# Mutations in a nanobody designed against phosphoribosylanthranilate isomerase

The target is phosphoribosylanthranilate isomerase from Cytophagia.

Target sequence: MPIVLEEIMMLKTRVKVSAIDNLSDARYCAGMGVDWLGFALHNMPLDKYKEIRNWLSGVEVVAELSGVSADQMKEIVQNYAPDWIEVDSRAQLPRLLELDIPKMMRVNIDTDNLPALFATAAPYVNYFLLVADSPDSLLGMEAQIETWAAQYPVILGLELPEEDLEEWVEQSSIQGIGLTAGQEDRPGFRDFTDLMSILEKLETE

Starting nanobody, numbered sequentially along the chain: QLQLVESGGGLVQAGGSMRLSCAASRNADILSMGWHRQAPGKQRELVAKIFRGVPAYADSVKGRFTISRDNTKNTVYLQMNSLKVEDTAVYYCAASLRRDSGSYWGQGTQVTVSS

Backbone model:
Amino acid sequence: MPIVLEEIMMLKTRVKVSAIDNLSDARYCAGMGVDWLGFALHNMPLDKYKEIRNWLSGVEVVAELSGVSADQMKEIVQNYAPDWIEVDSRAQLPRLLELDIPKMMRVNIDTDNLPALFATAAPYVNYFLLVADSPDSLLGMEAQIETWAAQYPVILGLELPEEDLEEWVEQSSIQGIGLTAGQEDRPGFRDFTDLMSILEKLETE
Amino acid sequence: QLQLVESGGGLVQAGGSMRLSCAASRNADILSMGWHRQAPGKQRELVAKIFRGVPAYADSVKGRFTISRDNTKNTVYLQMNSLKVEDTAVYYCAASLRRDSGSYWGQGTQVTVSS
């Protein structure tokens, strides 16, 4: 009966949730069947991370290291032992080869000459996490995003309208979607309304 | 567990060609397959990988090497043309899975390019 549990998947696609900074958000996402939880580990005390990690299973941890030097990345990988690293610099990738760890590359959709970035970074990374700084950057880009996703392993980290999610999941070549946990307003409380709504829409029956 | 078995290595003269093969023991949820190499005294480096039939190459081999995959046989191939002495290395087949953070590696096959 091994396939019964695998056929009861929580989500219609693979999901990465970025910017996790507390246990409550991490546990909610893991319970919903999220595949990757992102932590800015260079900004998180090791003891806090270990406490959160001890409560997690069935999910992989991504060290979100945007803007971090390659030397600091190596130190974080050694001390925090994440499952993945997420980087944002093509120039750093050759220096990171010694870290035998799977990599995501965060790529802004507004990057000049994005096709060349995909082509030159692809040998180094397992996924591209495609993001935008502004909702306006998404206008009219659907066909172009599909062209990239057909050629490269793209996780779509853009803020998509909820009514478009099923089409992207069912009719596109993307390998998953990326969501953001948001910021905690006070200790132990978070407004997950948008995140929860999206995850509920992605639930399988 | 997924096992990768390489074949096709050996000795070849500079300017020659060689084809490597790598068979996967089962059809896992494979994201990509590819080849890495390690020359004496150097770190292991990516040579080529393939995702959904789309290849990606290291700059040092672009235009000379071709990677392809036969999904019906769970096999990846590396056609190496215009070989140079600096291509001498142990070549490892590798696979990345969609959900597993680990990489799966073959035992390696020696490629030696003589001048």

All structures here are predicted, and the binding outcomes are computed from them rather than measured.

## D100S

Serine replaces Asp100 in the nanobody's CDR3. The starting design has no reliable placement on the target, so the aspartate's contacts are unknown. Following D100S, the binder is predicted to bind far more tightly, and this mutant becomes the template, the design on which further mutations are made.

Ser100 lightly touches the target's Glu60 and Trp84. An aspartate here would bring its negative charge close to Glu60, so the gain probably reflects relief of repulsion.

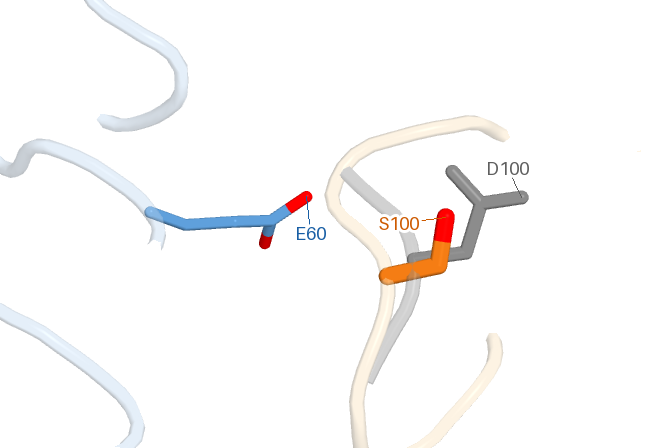
D100S beside target Glu60, with the old side chain in gray, the new one in orange and the target in blue. Dashes in these pictures mark polar contacts in a single prediction; the text goes by what most predictions agree on, which may be fewer bonds.

## R52L

Binder Arg52, in CDR2, grazes the target's Ala149, Ala150, Ser173 and Gln175, and is changed to leucine. The R52L mutant should bind much less avidly than the template.

No dependable complex emerges. A likely reason is that leucine lacks the reach and hydrogen-bond donors needed to engage the target's polar groups here.

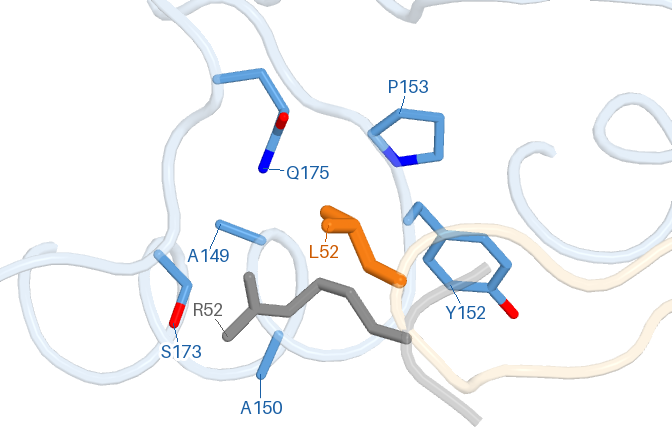
R52L overlaid on the template's pose, near target Ala149, Ala150, Ser173 and Gln175.

## R52S

The same arginine, with the same light contacts, now becomes serine. The R52S variant is expected to bind far less tightly than the template, so Arg52 stays.

Its placement is also uncertain. Since a small polar residue serves no better than a hydrophobic one, arginine's length or charge appears to matter.

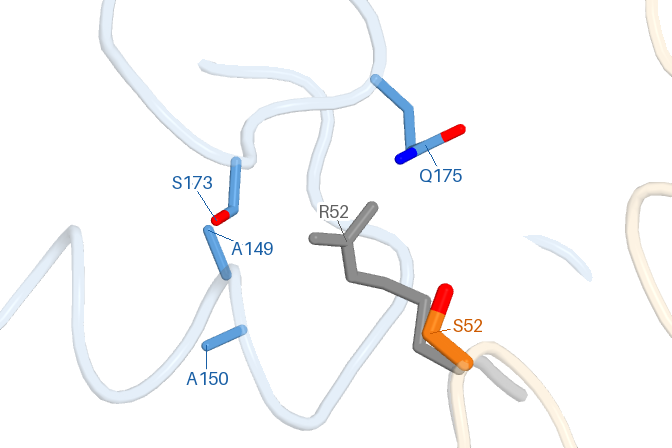
R52S overlaid on the template's pose, with target Ala149, Ala150, Ser173 and Gln175.

## Y57M

Methionine replaces Tyr57, a CDR2 residue that only brushes the target's Pro123. By the model's reckoning, the Y57M variant is a much weaker binder than the template, and tyrosine is retained.

The mutant has no well-defined binding position, a result that the loss of so faint a contact does not explain.

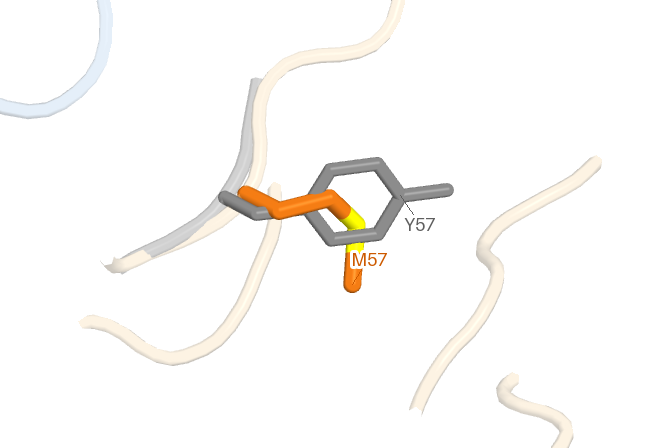
Y57M overlaid on the template's pose, with no target residue near enough to draw.

## R99W

Arg99 in CDR3 forms a salt bridge with the target's Asp35 and lies against its Arg14, despite their shared positive charge. It is changed to tryptophan. In this binder, R99W sharply reduces predicted binding, and Arg99 is kept.

The mutant cannot be placed reliably. Tryptophan cannot form the salt bridge, and its rigid rings may also be hard to accommodate.

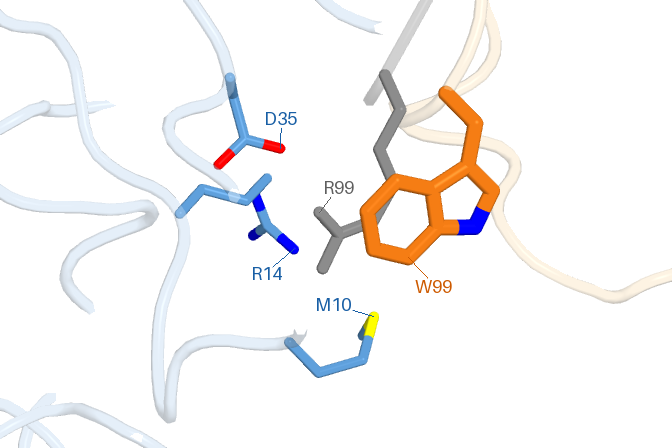
R99W overlaid on the template's pose, near target Met10, Arg14 and Asp35.

## S101T

Threonine replaces Ser101 in CDR3. The serine hydrogen-bonds to the target's Glu60 through both backbone and side chain, and rests against target Asp83 and Trp84. Computed affinity after S101T stands far below that of the template, which is unchanged.

No trustworthy complex results. Threonine keeps the hydroxyl but adds a methyl branch, which may crowd a snug site or disturb the hydrogen-bond geometry.

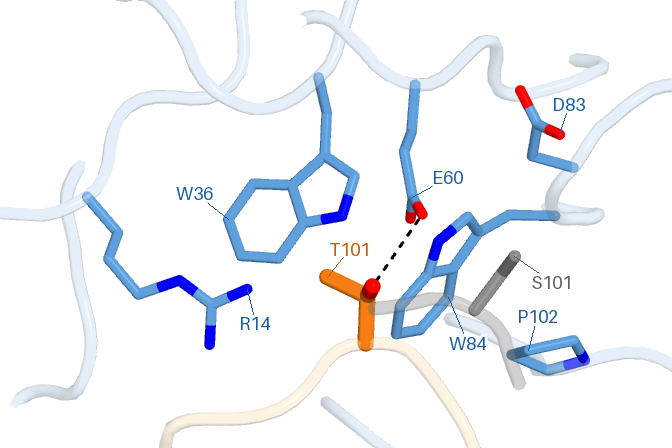
S101T among target residues including Glu60, Asp83, Trp84 and Pro102.

## K49W

Lys49 in CDR2 hydrogen-bonds to the target backbone at Ala122 and Val125 and leans on target Pro123. Tryptophan takes its place. Following K49W, the binder is predicted to bind far less tightly, so lysine remains.

The model finds no convincing arrangement. Lysine's flexible chain can bring an ammonium group among backbone carbonyls, something a bulky indole probably cannot imitate.

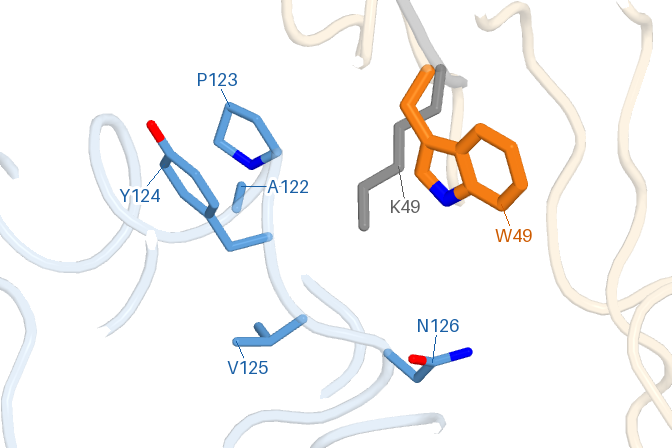
K49W overlaid on the template's pose, beside the target segment from Ala122 to Asn126.

## V54G

Val54 in CDR2, which sits against the target's Gln151, becomes glycine. The V54G mutant should, by prediction, bind much less avidly than the template, and is set aside.

Its contacts cannot be assigned with confidence. Glycine removes the side chain and adds backbone freedom, and either effect could weaken the loop's hold.

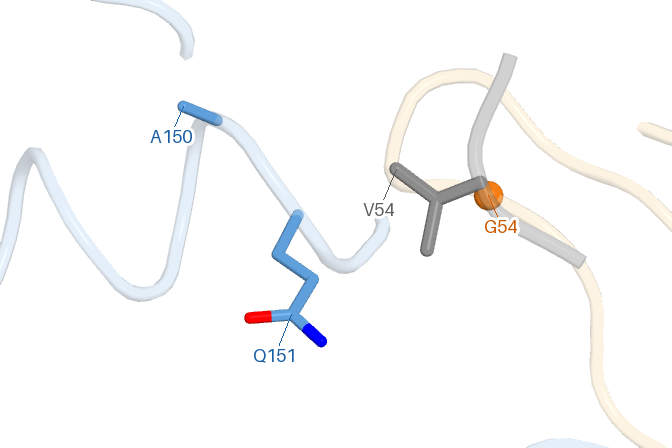
V54G beside target Ala150 and Gln151.

## S101R

Arginine replaces binder Ser101, the hydrogen-bond partner of target Glu60 and neighbour of target Asp83 and Trp84. The S101R variant is expected to bind far less tightly than the template, and serine stays.

Although the nearby acids might seem to invite a positive charge, no reliable complex is obtained. Together with S101T, this suggests that space limits the choice here.

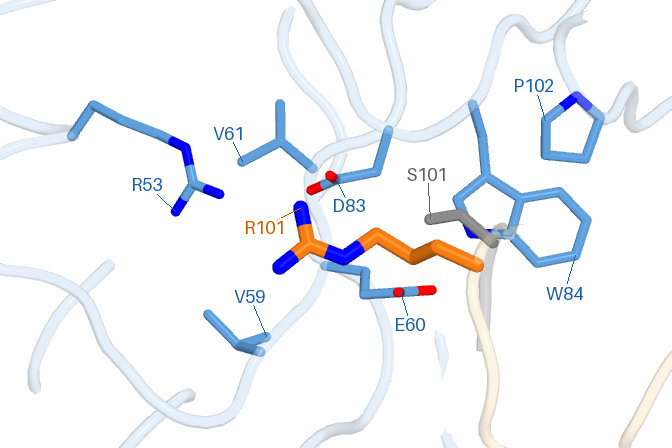
S101R overlaid on the template's pose, near target residues including Arg53, Glu60, Asp83 and Trp84.

## S32M

Ser32 in CDR1 makes no consistent contact with the target and is changed to methionine. By the model's reckoning, the S32M variant is a much stronger binder. It becomes the template, carrying D100S with it.

Met32 packs against the target's Asn126. Binder Leu31 also gains contact with Asn126 while leaving target Gln175, and binder Lys49 adds a hydrogen bond to the backbone of target Pro123. The longer side chain plausibly fills a gap and helps the surrounding interface settle.

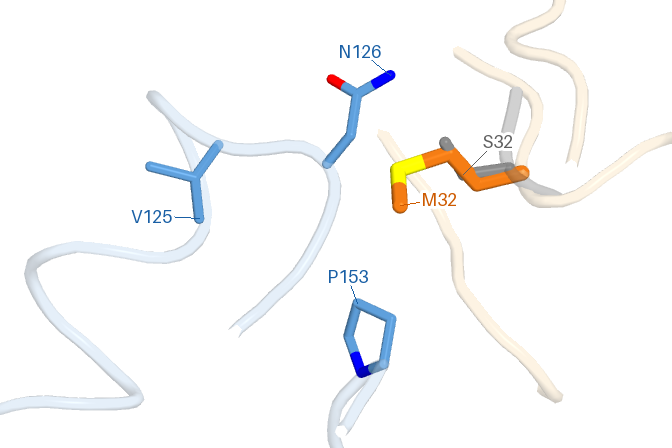
S32M with target Val125, Asn126 and Pro153.

## K49W with Met32 present

Tryptophan again replaces binder Lys49, which now hydrogen-bonds to the target backbone at Ala122, Pro123 and Val125 and still lies against Pro123. In this binder, K49W greatly reduces modelled binding, and the template keeps its lysine.

The mutant again lacks a credible placement. The packing supplied by Met32 apparently cannot offset the lost hydrogen bonds or the added bulk.

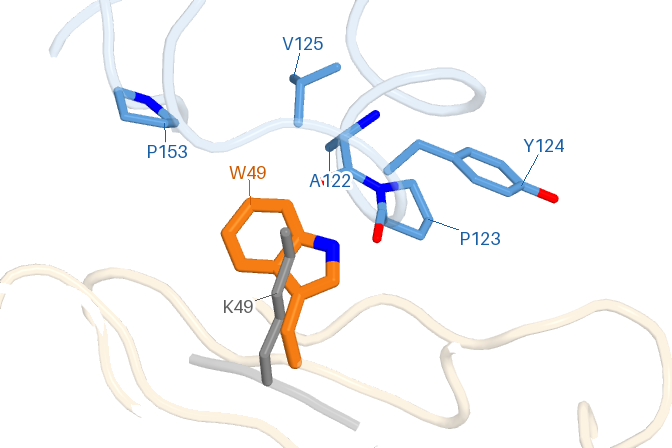
K49W near target Ala122, Pro123, Tyr124, Val125 and Pro153.

## V54T

Binder Val54, in contact with the target's Gln151, becomes threonine. Predicted affinity after V54T stands above that of the template, and the mutation is carried forward with D100S and S32M.

Thr54 hydrogen-bonds to the backbone of target Gln151 and packs against target Tyr152, while binder Leu31 regains its contact with target Gln175. Threonine likely helps by preserving the branched shape that glycine lacks while adding a hydroxyl.

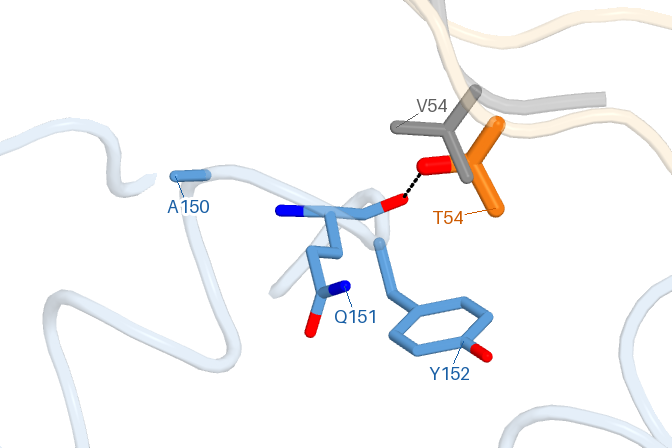
V54T beside target Ala150, Gln151 and Tyr152.

## F51Y

Tyrosine replaces Phe51 in CDR2, whose ring lies against the target's Gln151, Tyr152, Pro153 and Gln175. Following F51Y, the binder is predicted to bind about as tightly as the template, so Phe51 stays.

Tyr51 keeps the same packing and adds a hydrogen bond to Gln175. That bond may only repay the cost of taking the hydroxyl out of water.

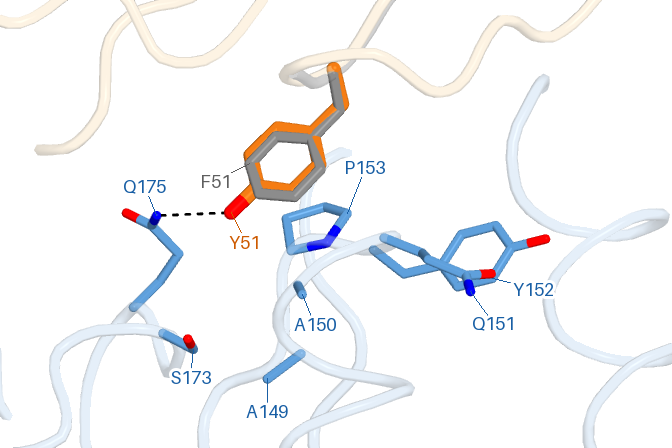
F51Y among target residues including Gln151, Tyr152, Pro153 and Gln175.

## M32Q

Binder Met32, which rests on the target's Asn126, becomes glutamine. In the model, the M32Q mutant should bind much as the template does, and methionine is retained.

Gln32 only skims target Val125, Asn126 and Pro153. Methionine and glutamine are both longer than serine, so reach may matter more here than hydrophobicity.

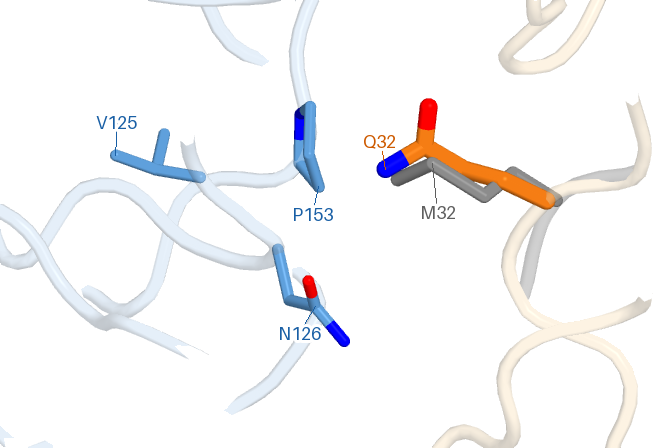
M32Q with target Val125, Asn126 and Pro153.

## R99E

Glutamate replaces binder Arg99, reversing the charge of a residue that pairs with target Asp35 and lies along target Arg14. The R99E variant is expected to bind less tightly than the template and is not adopted.

Glu99 still packs against Arg14, but it now places a negative charge near Asp35. Trading a salt bridge for repulsion probably explains the loss. The retained packing may be why it is milder than with tryptophan.

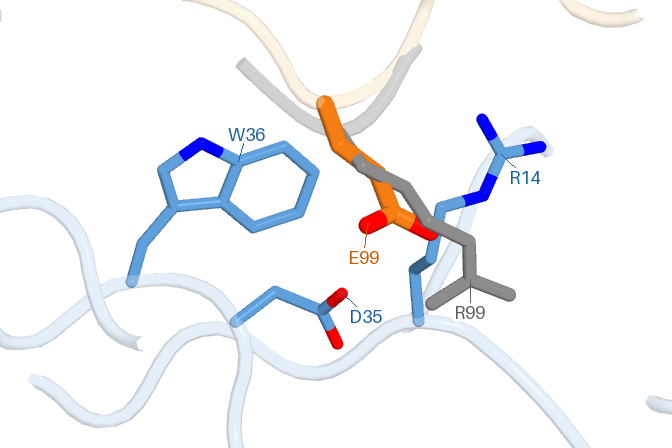
R99E near target Arg14, Asp35 and Trp36.

## K49L

Leucine replaces binder Lys49, which in this template hydrogen-bonds to the backbone of target Ala122 and Val125 and contacts target Pro123. By the model's reckoning, the K49L variant is a far weaker binder, and the template stands.

No secure placement is found. Leucine is much smaller than tryptophan yet also fares badly, pointing to the missing ammonium group as the shared cause.

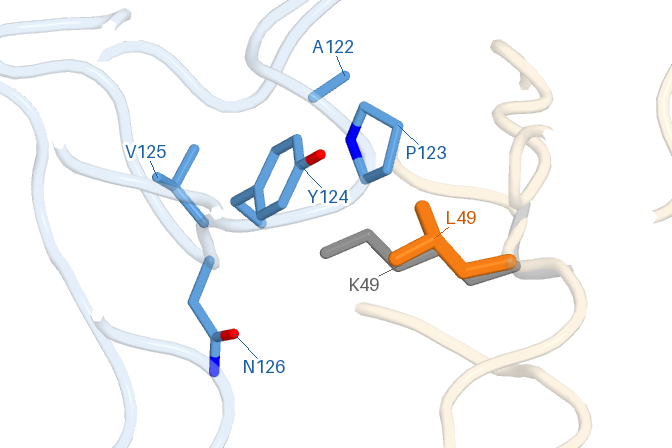
K49L overlaid on the template's pose, beside the target segment from Ala122 to Asn126.

## S32M, V54T and D100S together

The best design overall carries S32M, V54T and D100S. It has a confidently modelled interface and is predicted to bind far more tightly than the starting nanobody.

Final sequence: QLQLVESGGGLVQAGGSMRLSCAASRNADILMMGWHRQAPGKQRELVAKIFRGTPAYADSVKGRFTISRDNTKNTVYLQMNSLKVEDTAVYYCAASLRRSSGSYWGQGTQVTVSS

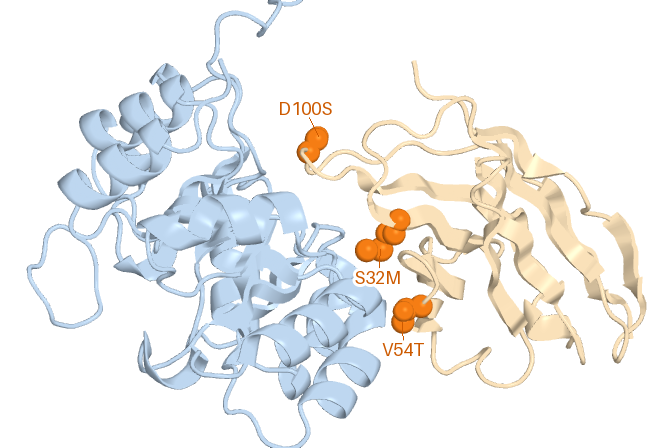
The final complex, with the target in pale blue, the binder in pale orange and the side chains changed by S32M, V54T and D100S as orange spheres.

## What the target wants from a binder

In CDR3, the predictions favor small, neutral hydroxyl side chains at positions 100 and 101, where both serines hydrogen-bond to target Glu60 in the final complex. They also favor Arg99, paired with target Asp35. Binder Arg98 contacts target Arg14, Tyr127 and Gln175, but no mutant tests its importance.

In CDR2, they favor side chains that hydrogen-bond to the target's backbone: Lys49 to Ala122 and Val125, Arg52 to Ala149 and Ser173 in the final model, and Thr54 to Gln151. Either phenylalanine or tyrosine supplies the packing at binder position 51, and Tyr57 is worth keeping, although its role is unclear. In CDR1, position 32 benefits from a longer side chain, methionine or glutamine, extending toward target Asn126.

The predictions disfavor an acidic residue at binder position 99 or 100, tryptophan at 99, added bulk at 101, hydrophobic replacements for Lys49, shorter neutral replacements for Arg52, and glycine at 54.